Student: The target is a MarR family transcriptional regulator from Paenibacillaceae, and the site is a patch of helices and loops rich in acidic residues.

The target sequence is: METKEIVFRQLTAVIASAHQLHYEMLKDVPLDDLTPLQYEIMEFLWVKQPQTLSQISECKGISMPNTSREIKRLSELGFCQKLEDREDRRKQHIHLTELGEKRMSAVFDHMREHFYRRIRGIPEDKLGEVSAAMALLESTILRV

The starting antibody Fv is: VH: EVQLVESGGGLVKPGGSLKLSCAASGFTFSNYYMSWVRQTPEKRLEWVAMIRRLDSVTYYPDSVKGRFTISRDNAKNTLYLQMSSLRSEDTAMYYCARNKNTTYFGYWGQGTLVTVSS VL: DIQMTQSPASQSASLGESVTITCLASQTVSNEVAWYQQKPGKSPQLLIYADNKLADGVPSRFSGSGSGTKFSFKISSLQAEDFVSYYCQQSYLFLFTFGGGTKLEIK

In silico complex, binder last:
């Protein structure tokens, strides 16, 4: 079997496992105050803010009208806002507010605790190998 | 006009402690990540701490982790750096910086000098 | 820790010339490299961010490029005020490291 086919099969299997792990890290976190789509936008901003509406639309696979509507709803909840910078204001860059960051910090603390329990007992050198592999993925097939 | 004014630098002996302050004006302080970056006598630049919009979400390099604590008071528009267990290699000009797009240092103060010497 | 090896450490050049400064990362970093200028006695100033984007008010004679581990900064048509120090910076995983700097001197 050619290397490109092996890598493709590995990638699709890793994506499925990553979705399952992500679900497991979140299933006990109270998220009743957010729809699933609102949560996904908030999580994306926590990791990648600031972002334009078009960047959020493209990343999450959501139409521009739906993205705009959900950002408006999140802003009404006090969780996100547009940047003050004049240059960035013209491009409509979005970031989490202090309240939005408080919300997502609590979520990521729960996810981190779950992740640390999951990796307990993995030797430091093996974690180093995992880190190097993630960096390789980011620089090659996951590069946007 | 964005202004960042550092204070609290001085001469301190090894093992000592010092707290730096940075007074911010000309922008909505609570909207920005803030950082401390230092410059050694050899002119090397070294990042030493970053804080998100919340006082509780902070990042440090290993060289200062456990010895330095960044904090902010959004009501007073003030950033802080508490330094402890100081070493001679901590001697530097300490700059307060406002982050651009979370990952860059877009505006810098004029710095406050910290000298760690016997 | 990601090391940023900046070269050259110093460079002599004449007015109107072009110079290129490079930074090599010890491992692959994100495409979020920045370049700073520092005048004597002053704090650093952001020139380039996100590898190749000019900060506000920065003249177009400054440019940046690169990806992966190798990043370049170029000044075209050097002017008198450009003979100062320059630093690169990487930001992978919110762990920021700077290059060692390049001092540009007039010949």
């Amino acid at each position: 079997m050619e290397t490109k086919e092996i890598v493709f099969r590995q990638l699709t299997a890793v994506i499925a496992s990553a979705h399952q792990l992500h679900y497991e890290m979140l299933k006990d976190v109270p998220l009743d105050d957010l729809t699933p789509l609102q949560y996904e936008i908030m999580e994306f901003l926590w990791v990648k803010q600031p972002q334009t509406l078009s960047q959020i639309s493209e990343c999450k696979g959501i139409s521009m009208p739906n993205t705009s509507r959900e950002i408006k709803r999140l802003s009404e909840l006090g969780f996100c806002q547009k940047l003050e910078d004049r240059e960035d204001r013209r491009k409509q860059h979005i970031h989490l507010t202090e309240l939005g960051e408080k919300r997502m910090s609590a979520v990521f603390d729960h996810m981190r605790e779950h992740f640390y329990r999951r990796i307990r007992g993995i030797p430091e050198d093996k974690l180093g190998e995992v880190s190097a592999a993630m960096a390789l993925l980011e620089s090659t097939i996951l590069r946007v | 006009e964005v202004q960042l004014v550092e204070s609290g630098g001085g001469l301190v002996k090894p093992g000592g402690s010092l707290k730096l302050s940075c007074a911010a004006s000309g922008f909505t302080f609570s909207n920005y990540y803030m950082s401390w970056v230092r410059q050694t006598p050899e002119k090397r630049l070294e990042w030493v701490a970053m804080i998100r919009r919340l006082d509780s979400v902070t990042y440090y390099p290993d060289s200062v982790k456990g010895r330095f604590t960044i904090s902010r008071d959004n009501a007073k528009n003030t950033l802080y750096l508490q330094m402890s267990s100081l070493r001679s290699e901590d001697t530097a000009m300490y700059y307060c910086a406002r982050n651009k797009n979370t990952t860059y240092f877009g505006y810098w103060g004029q710095g406050t000098l910290v000298t760690v010497s016997s | 820790d990601i090391q940023m090896t900046q070269s050259p450490a110093s460079q002599s050049a004449s007015l109107g010339e072009s110079v290129t400064i490079t930074c090599l990362a010890s491992q692959t970093v994100s495409n979020e490299v920045a370049w700073y200028q520092q005048k004597p006695g002053k704090s650093p100033q952001l020139l380039i961010y996100a590898d190749n984007k000019l900060a506000d008010g920065v003249p177009s004679r400054f440019s940046g490029s690169g990806s992966g581990t190798k990043f370049s900064f170029k000044i075209s048509s050097l002017q008198a005020e450009d003979f100062v120090s320059y630093y690169c910076q990487q930001s992978y995983l919110f762990l920021f490291t700077f290059g060692g700097g390049t001092k540009l001197e007039i010949k």

How do they meet?

Tutor: Every structure and outcome here comes from computed models of the complex and their scoring, not from measurement. Numbering is sequential along each chain. Heavy Tyr33, Arg52 and Arg53 converge on target Glu101, with heavy Leu54 alongside. Heavy CDR3 rests against target Gln49 and Pro50, and light Tyr92 hydrogen-bonds to target Glu138.

Student: What does heavy p.Asn31Asp + p.Tyr33Trp do?

Tutor: It is expected to reduce affinity greatly relative to the start. Heavy Asn31 hydrogen-bonds to target Gln81 and Glu84, and heavy Tyr33 to target Gln49 and Glu101. The variant has no reliable placement, so the added charge and the larger ring cannot be judged separately.

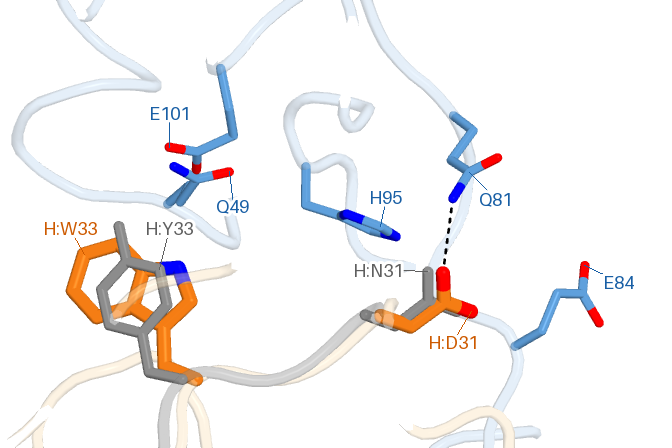
Heavy p.Asn31Asp + p.Tyr33Trp near target Gln49, Gln81, Glu84 and Glu101, with old side chains gray, new ones orange and target residues blue. Only one of the repeated predictions is pictured each time, with dashes for its possible hydrogen bonds; the discussion ignores those that don't recur across predictions.

Student: And heavy p.Arg52Lys + p.Arg53Tyr?

Tutor: It ranks far lower. Both arginines form salt bridges with target Glu101 and hydrogen-bond to the target backbone. Lysine keeps the charge but not the branched hydrogen-bonding tip, and tyrosine keeps neither, which may be why no convincing complex emerges.

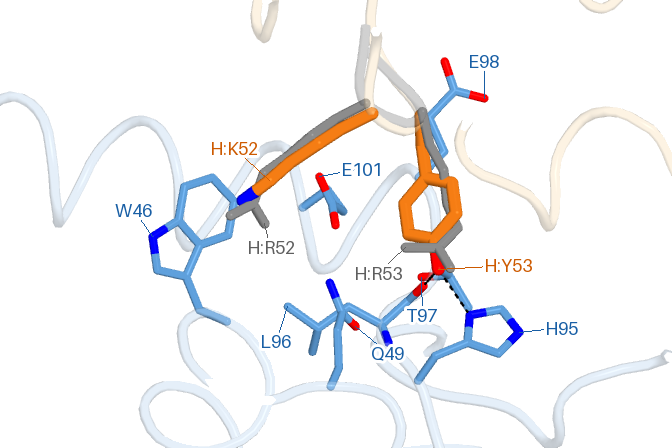
Heavy p.Arg52Lys + p.Arg53Tyr beside target Trp46, His95 and Glu101.

Student: How about heavy p.Arg53Leu + light p.Tyr92Lys?

Tutor: Predicted binding is sharply reduced. Leucine cannot reproduce the polar bonds from heavy Arg53 to target Gln49, His95 and Glu101, and light Lys92 lacks the ring that lies against target Glu138. Either loss could matter, as the variant's position is uncertain.

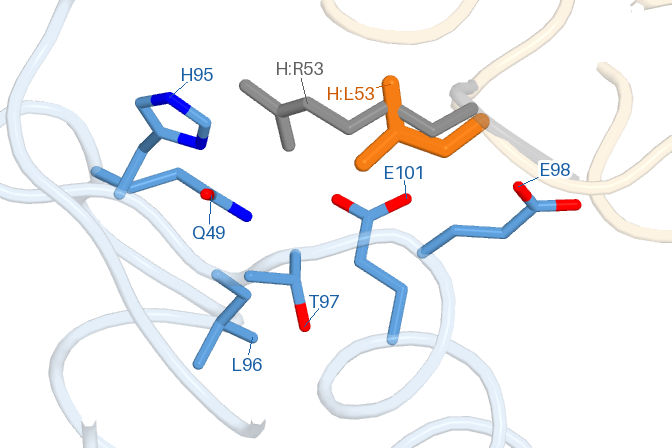
Heavy p.Arg53Leu, overlaid on the earlier design's pose, near target Gln49, His95 and Glu101.

Student: What about heavy p.Arg53Tyr + light p.Phe96Ala?

Tutor: It is far inferior by the score, with no dependable binding mode. Light Phe96 has no consistent target contact, so losing heavy Arg53 is the natural suspect, though removing a large ring could also disturb the antibody's own packing.

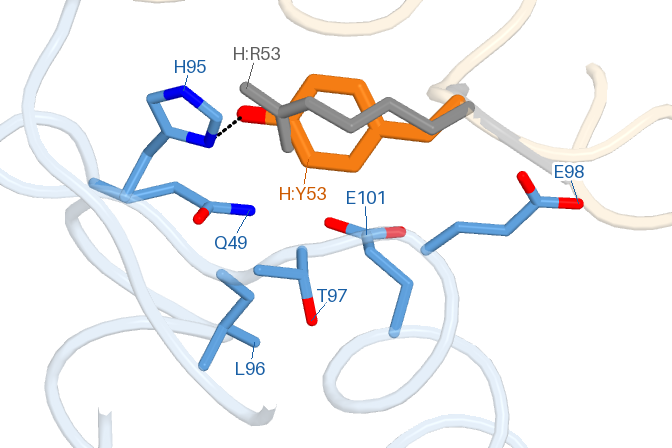
Heavy p.Arg53Tyr with target His95, Leu96 and Glu101.

Student: How does heavy p.Asn31Thr + p.Leu54Arg fare?

Tutor: It is expected to be a much weaker binder. Heavy Leu54 lies against target Glu98, Glu101 and Lys102. Arginine might pair with the acids, but it would also be close to the lysine, and threonine may not keep the hydrogen bonds of heavy Asn31. The model is too uncertain to tell.

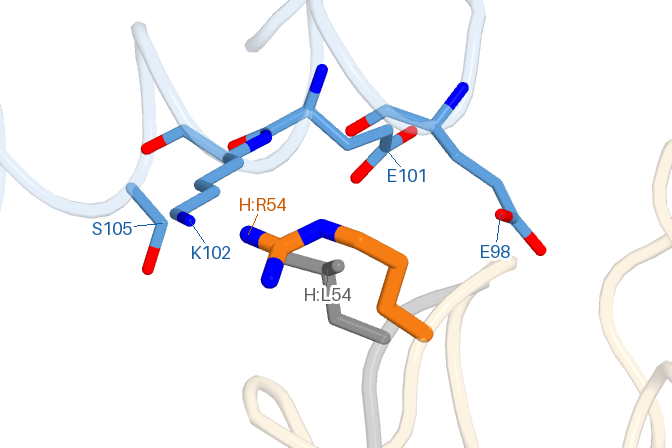
Heavy p.Leu54Arg next to target Glu98, Glu101 and Lys102.

Student: And heavy p.Leu54Ile + p.Thr102Glu?

Tutor: Predicted binding is improved, and this replaces the start as the running best. Heavy Ile54 keeps leucine's neighbors with a differently branched hydrocarbon. The longer heavy Glu102 touches target Pro50 as well as Gln49. Either could improve the fit, even though heavy Thr28 and Asn31 lose their hydrogen bonds to target Glu84.

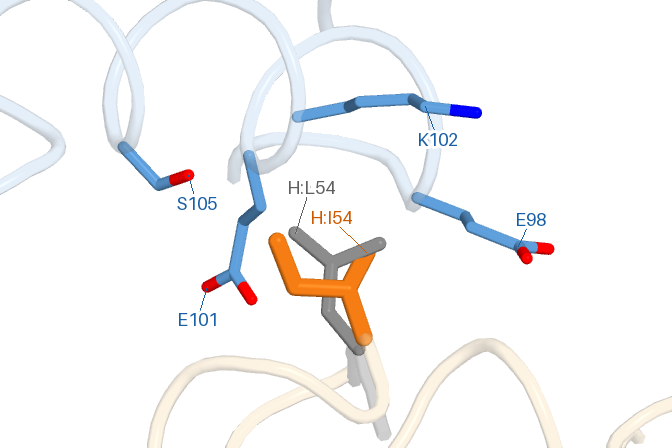
Heavy p.Leu54Ile next to target Glu98, Glu101 and Lys102.

Student: What comes of heavy p.Arg53Tyr + p.Ile54Tyr?

Tutor: It ranks far lower than the running best and cannot be placed with confidence. Tyrosine cannot supply the salt bridge from heavy Arg53 to target Glu101, and adjacent rings may crowd the target helix.

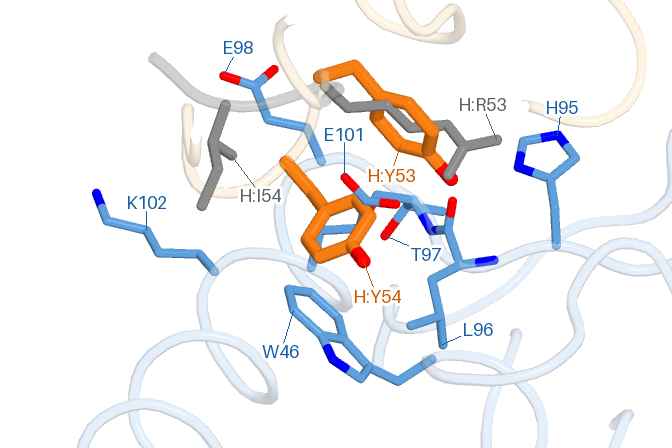
Heavy p.Arg53Tyr + p.Ile54Tyr, overlaid on the earlier design's pose, near target Glu98, Glu101 and Lys102.

Student: What about light p.Asp56Lys + p.Tyr92Trp?

Tutor: Predicted binding is essentially unchanged, so neither change is kept. Light Lys56 removes a like-charge pairing with target Glu87, heavy Lys100 gains salt bridges to target Asp85 and Glu87, and heavy Thr28 regains its hydrogen bond. However, light Trp92 only grazes target Glu138, losing tyrosine's hydrogen bond. The gains and losses may cancel.

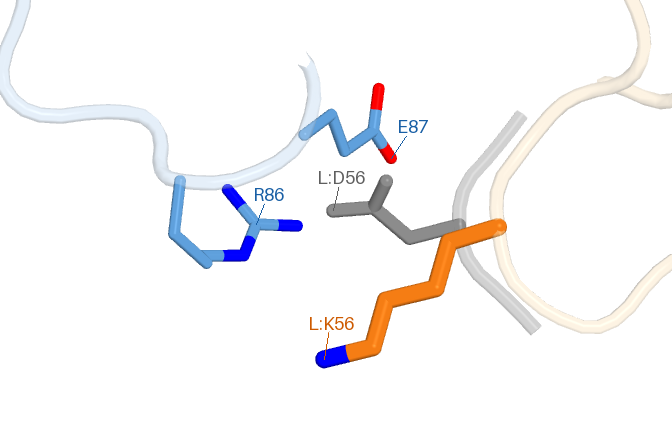
Light p.Asp56Lys beside target Arg86 and Glu87.

Student: And heavy p.Asn31Asp + light p.Lys53Glu?

Tutor: This is expected to enhance affinity, and both changes carry forward. Light Lys53 has no lasting contact, whereas glutamate there forms a salt bridge with target Lys91. Heavy Asp31 keeps the hydrogen bond to target Gln81 and shifts its packing from target His95 to Leu83, while heavy Lys100 pairs with target Asp85. Better charge matching is a plausible cause, but neither change is isolated.

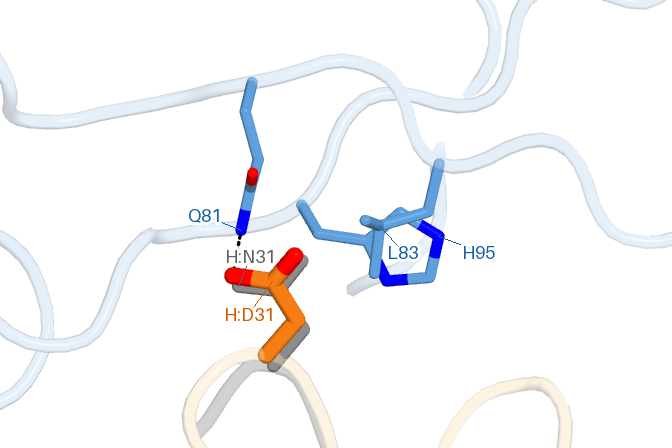
Heavy p.Asn31Asp with target Gln81, Leu83 and His95.

Student: How does heavy p.Tyr33Trp + p.Val57Thr do?

Tutor: It is far inferior by the score. In the running best, heavy Tyr33 bonds to target Gln49 and Glu101, and heavy Val57 sits against target Trp46. Threonine's hydroxyl may suit that aromatic neighbor poorly, but there is no trustworthy structure to check.

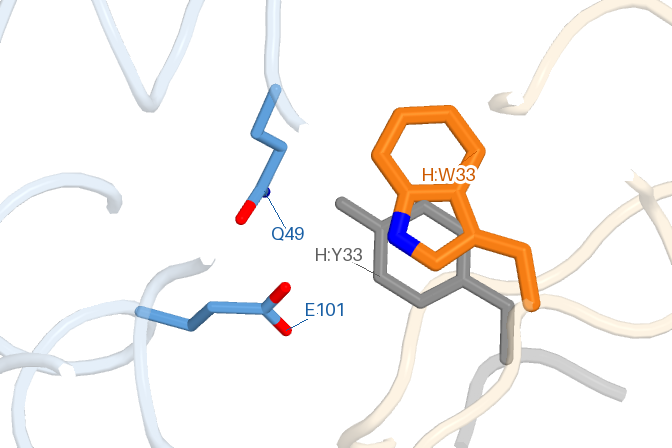
Heavy p.Tyr33Trp near target Gln49 and Glu101.

Student: And heavy p.Ser30Lys + p.Tyr33Trp?

Tutor: It is expected to be a stronger binder and becomes the running best. Heavy Trp33 keeps the hydrogen bond and packing with target Glu101 but drops the bond to target Gln49. Heavy Lys30, like serine, only brushes target Glu98. Elsewhere, target Glu87 gains a salt bridge from heavy Lys100 and a hydrogen bond from light Tyr49, while heavy Asp31 loses its bond to target Gln81. Lysine's charge may suit this acidic surface, but the contacts do not explain why tryptophan fares so differently in this pairing.

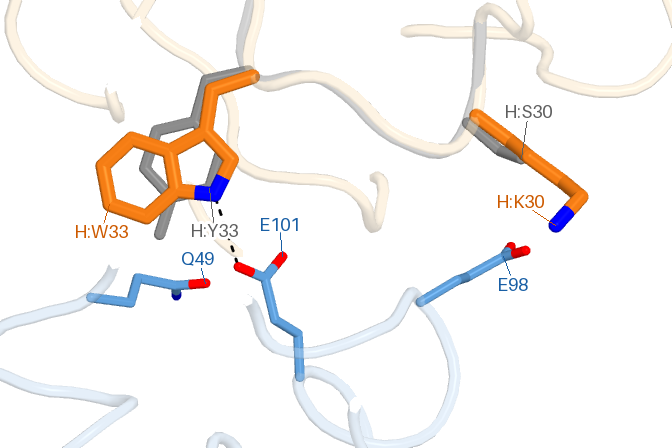
Heavy p.Ser30Lys + p.Tyr33Trp near target Gln49, Glu98 and Glu101.

Student: What does heavy p.Arg52Tyr + light p.Leu54Tyr do?

Tutor: Predicted binding is greatly reduced, and the complex is poorly defined. Light Leu54 hardly reaches target Glu87, whereas heavy Arg52 engages target Trp46 and Glu101, so losing the arginine and its salt bridge seems the likelier cause.

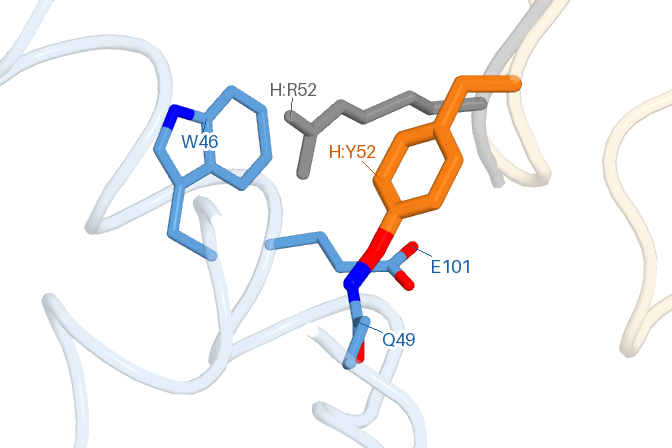
Heavy p.Arg52Tyr beside target Trp46, Gln49 and Glu101.

Student: How about heavy p.Ile54Leu + light p.Glu53Lys?

Tutor: Restoring these starting residues ranks far lower. Heavy Leu54 still touches target Lys102 but lacks isoleucine's contact with target Glu98, and light Lys53 gives up the salt bridge to target Lys91. Heavy Asp31 also leaves target Leu83. This supports keeping the pair without showing which matters more.

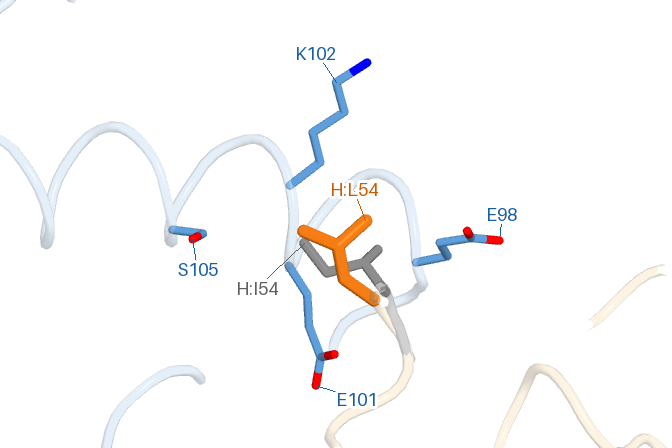
Heavy p.Ile54Leu with target Glu98, Glu101 and Lys102.

Student: And heavy p.Glu102Arg + light p.Tyr49Met?

Tutor: It is expected to reduce affinity greatly. Heavy Glu102 lies against target Gln49 and hydrogen-bonds to target His95. Arginine instead bonds to the backbone of target Lys48, bringing positive charges together. Methionine loses the hold of light Tyr49 on target Glu87, and heavy Trp33 and Arg52 each lose a contact with target Glu101. Repulsion and lost bonds probably both contribute.

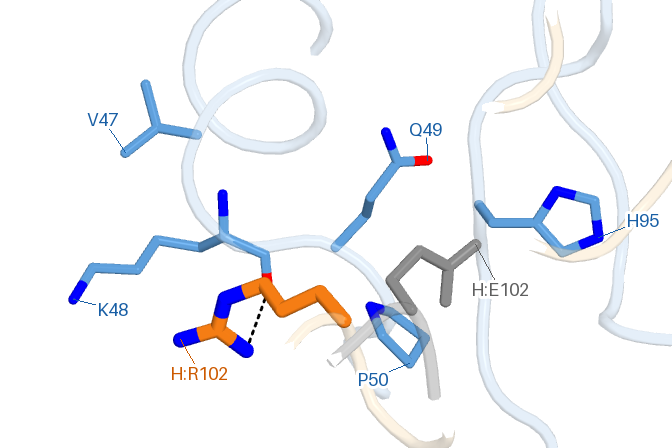
Heavy p.Glu102Arg among target Lys48, Gln49, Pro50 and His95.

Student: What about heavy p.Tyr32Phe + light p.Tyr49Gln?

Tutor: Predicted binding is reduced, though less steeply. Either ring at heavy position 32 rests on target Leu83, but light Gln49 no longer engages target Glu87, which may be the main cost. Other contacts shift both ways, including a lost salt bridge between heavy Arg98 and target Asp85.

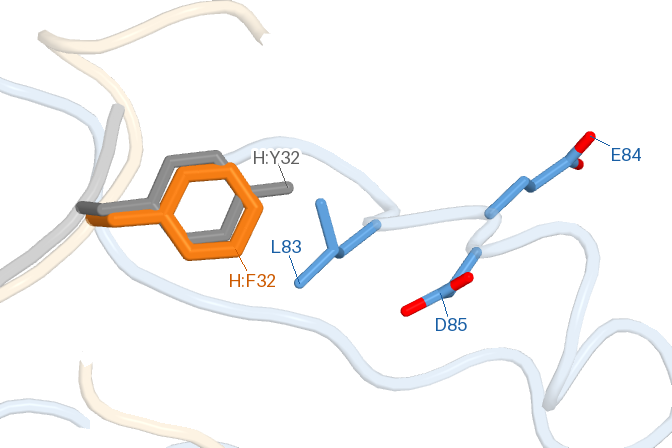
Heavy p.Tyr32Phe near target Leu83, Glu84 and Asp85.

Student: How does heavy p.Glu102Trp + light p.Tyr92Asn fare?

Tutor: It is expected to be a far weaker binder, with no settled position on the target. Tryptophan may be too bulky where heavy Glu102 meets target Gln49 and His95, and asparagine may be too short to replace light Tyr92 at target Glu138.

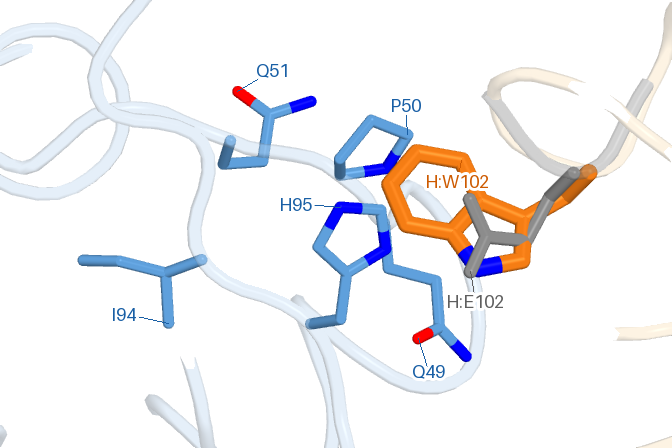
Heavy p.Glu102Trp, overlaid on the earlier design's pose, near target Gln49, Pro50 and His95.

Student: And heavy p.Ile54Gln + light p.Glu53Ser?

Tutor: It ranks far lower. Glutamine puts a polar group where heavy Ile54 lies against target Glu98 and Lys102, and serine cannot form a salt bridge with target Lys91. These are plausible costs, but the variant's own contacts are uncertain.

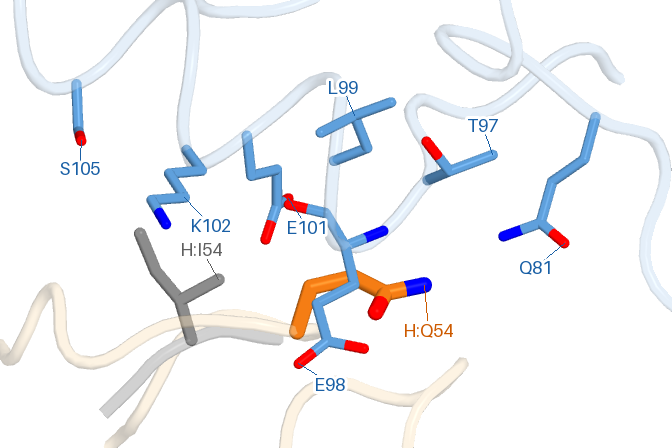
Heavy p.Ile54Gln, overlaid on the earlier design's pose, near target Glu98, Glu101 and Lys102.

Student: Which design is best overall?

Tutor: The one carrying heavy p.Ser30Lys + p.Asn31Asp + p.Tyr33Trp + p.Leu54Ile + p.Thr102Glu and light p.Lys53Glu. Its predicted binding is greatly improved over the start, and its interface is modelled with confidence.

Its sequence is: VH: EVQLVESGGGLVKPGGSLKLSCAASGFTFKDYWMSWVRQTPEKRLEWVAMIRRIDSVTYYPDSVKGRFTISRDNAKNTLYLQMSSLRSEDTAMYYCARNKNETYFGYWGQGTLVTVSS VL: DIQMTQSPASQSASLGESVTITCLASQTVSNEVAWYQQKPGKSPQLLIYADNELADGVPSRFSGSGSGTKFSFKISSLQAEDFVSYYCQQSYLFLFTFGGGTKLEIK

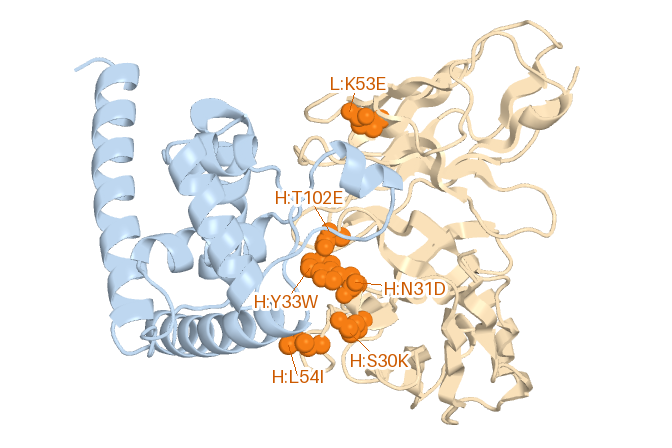
The whole final complex, with the target pale blue, the binder pale orange and side chains that differ from the start as orange spheres.

Student: So what does this target want from a binder?

Tutor: The predictions favor arginines at heavy positions 52 and 53, both pairing with target Glu101. Beside them they favor a hydrogen-bonding aromatic at heavy 33, where tryptophan ranks higher only together with heavy Lys30, and compact hydrophobic side chains at heavy 54 and 57.

Around that center, they favor matching the local chemistry: glutamate at light 53 for target Lys91, glutamate at heavy 102 for target His95, and the basic heavy Arg98 and Lys100 for target Asp85 and Glu87. Tyrosines at light 49 and 92 offer both a ring and a hydroxyl to target Glu87 and Glu138.

They disfavor replacing either central arginine, putting large or polar residues at heavy 54, putting arginine or tryptophan at heavy 102, and giving up those light-chain bonds. Because every variant changes two residues, each single-position preference remains an inference.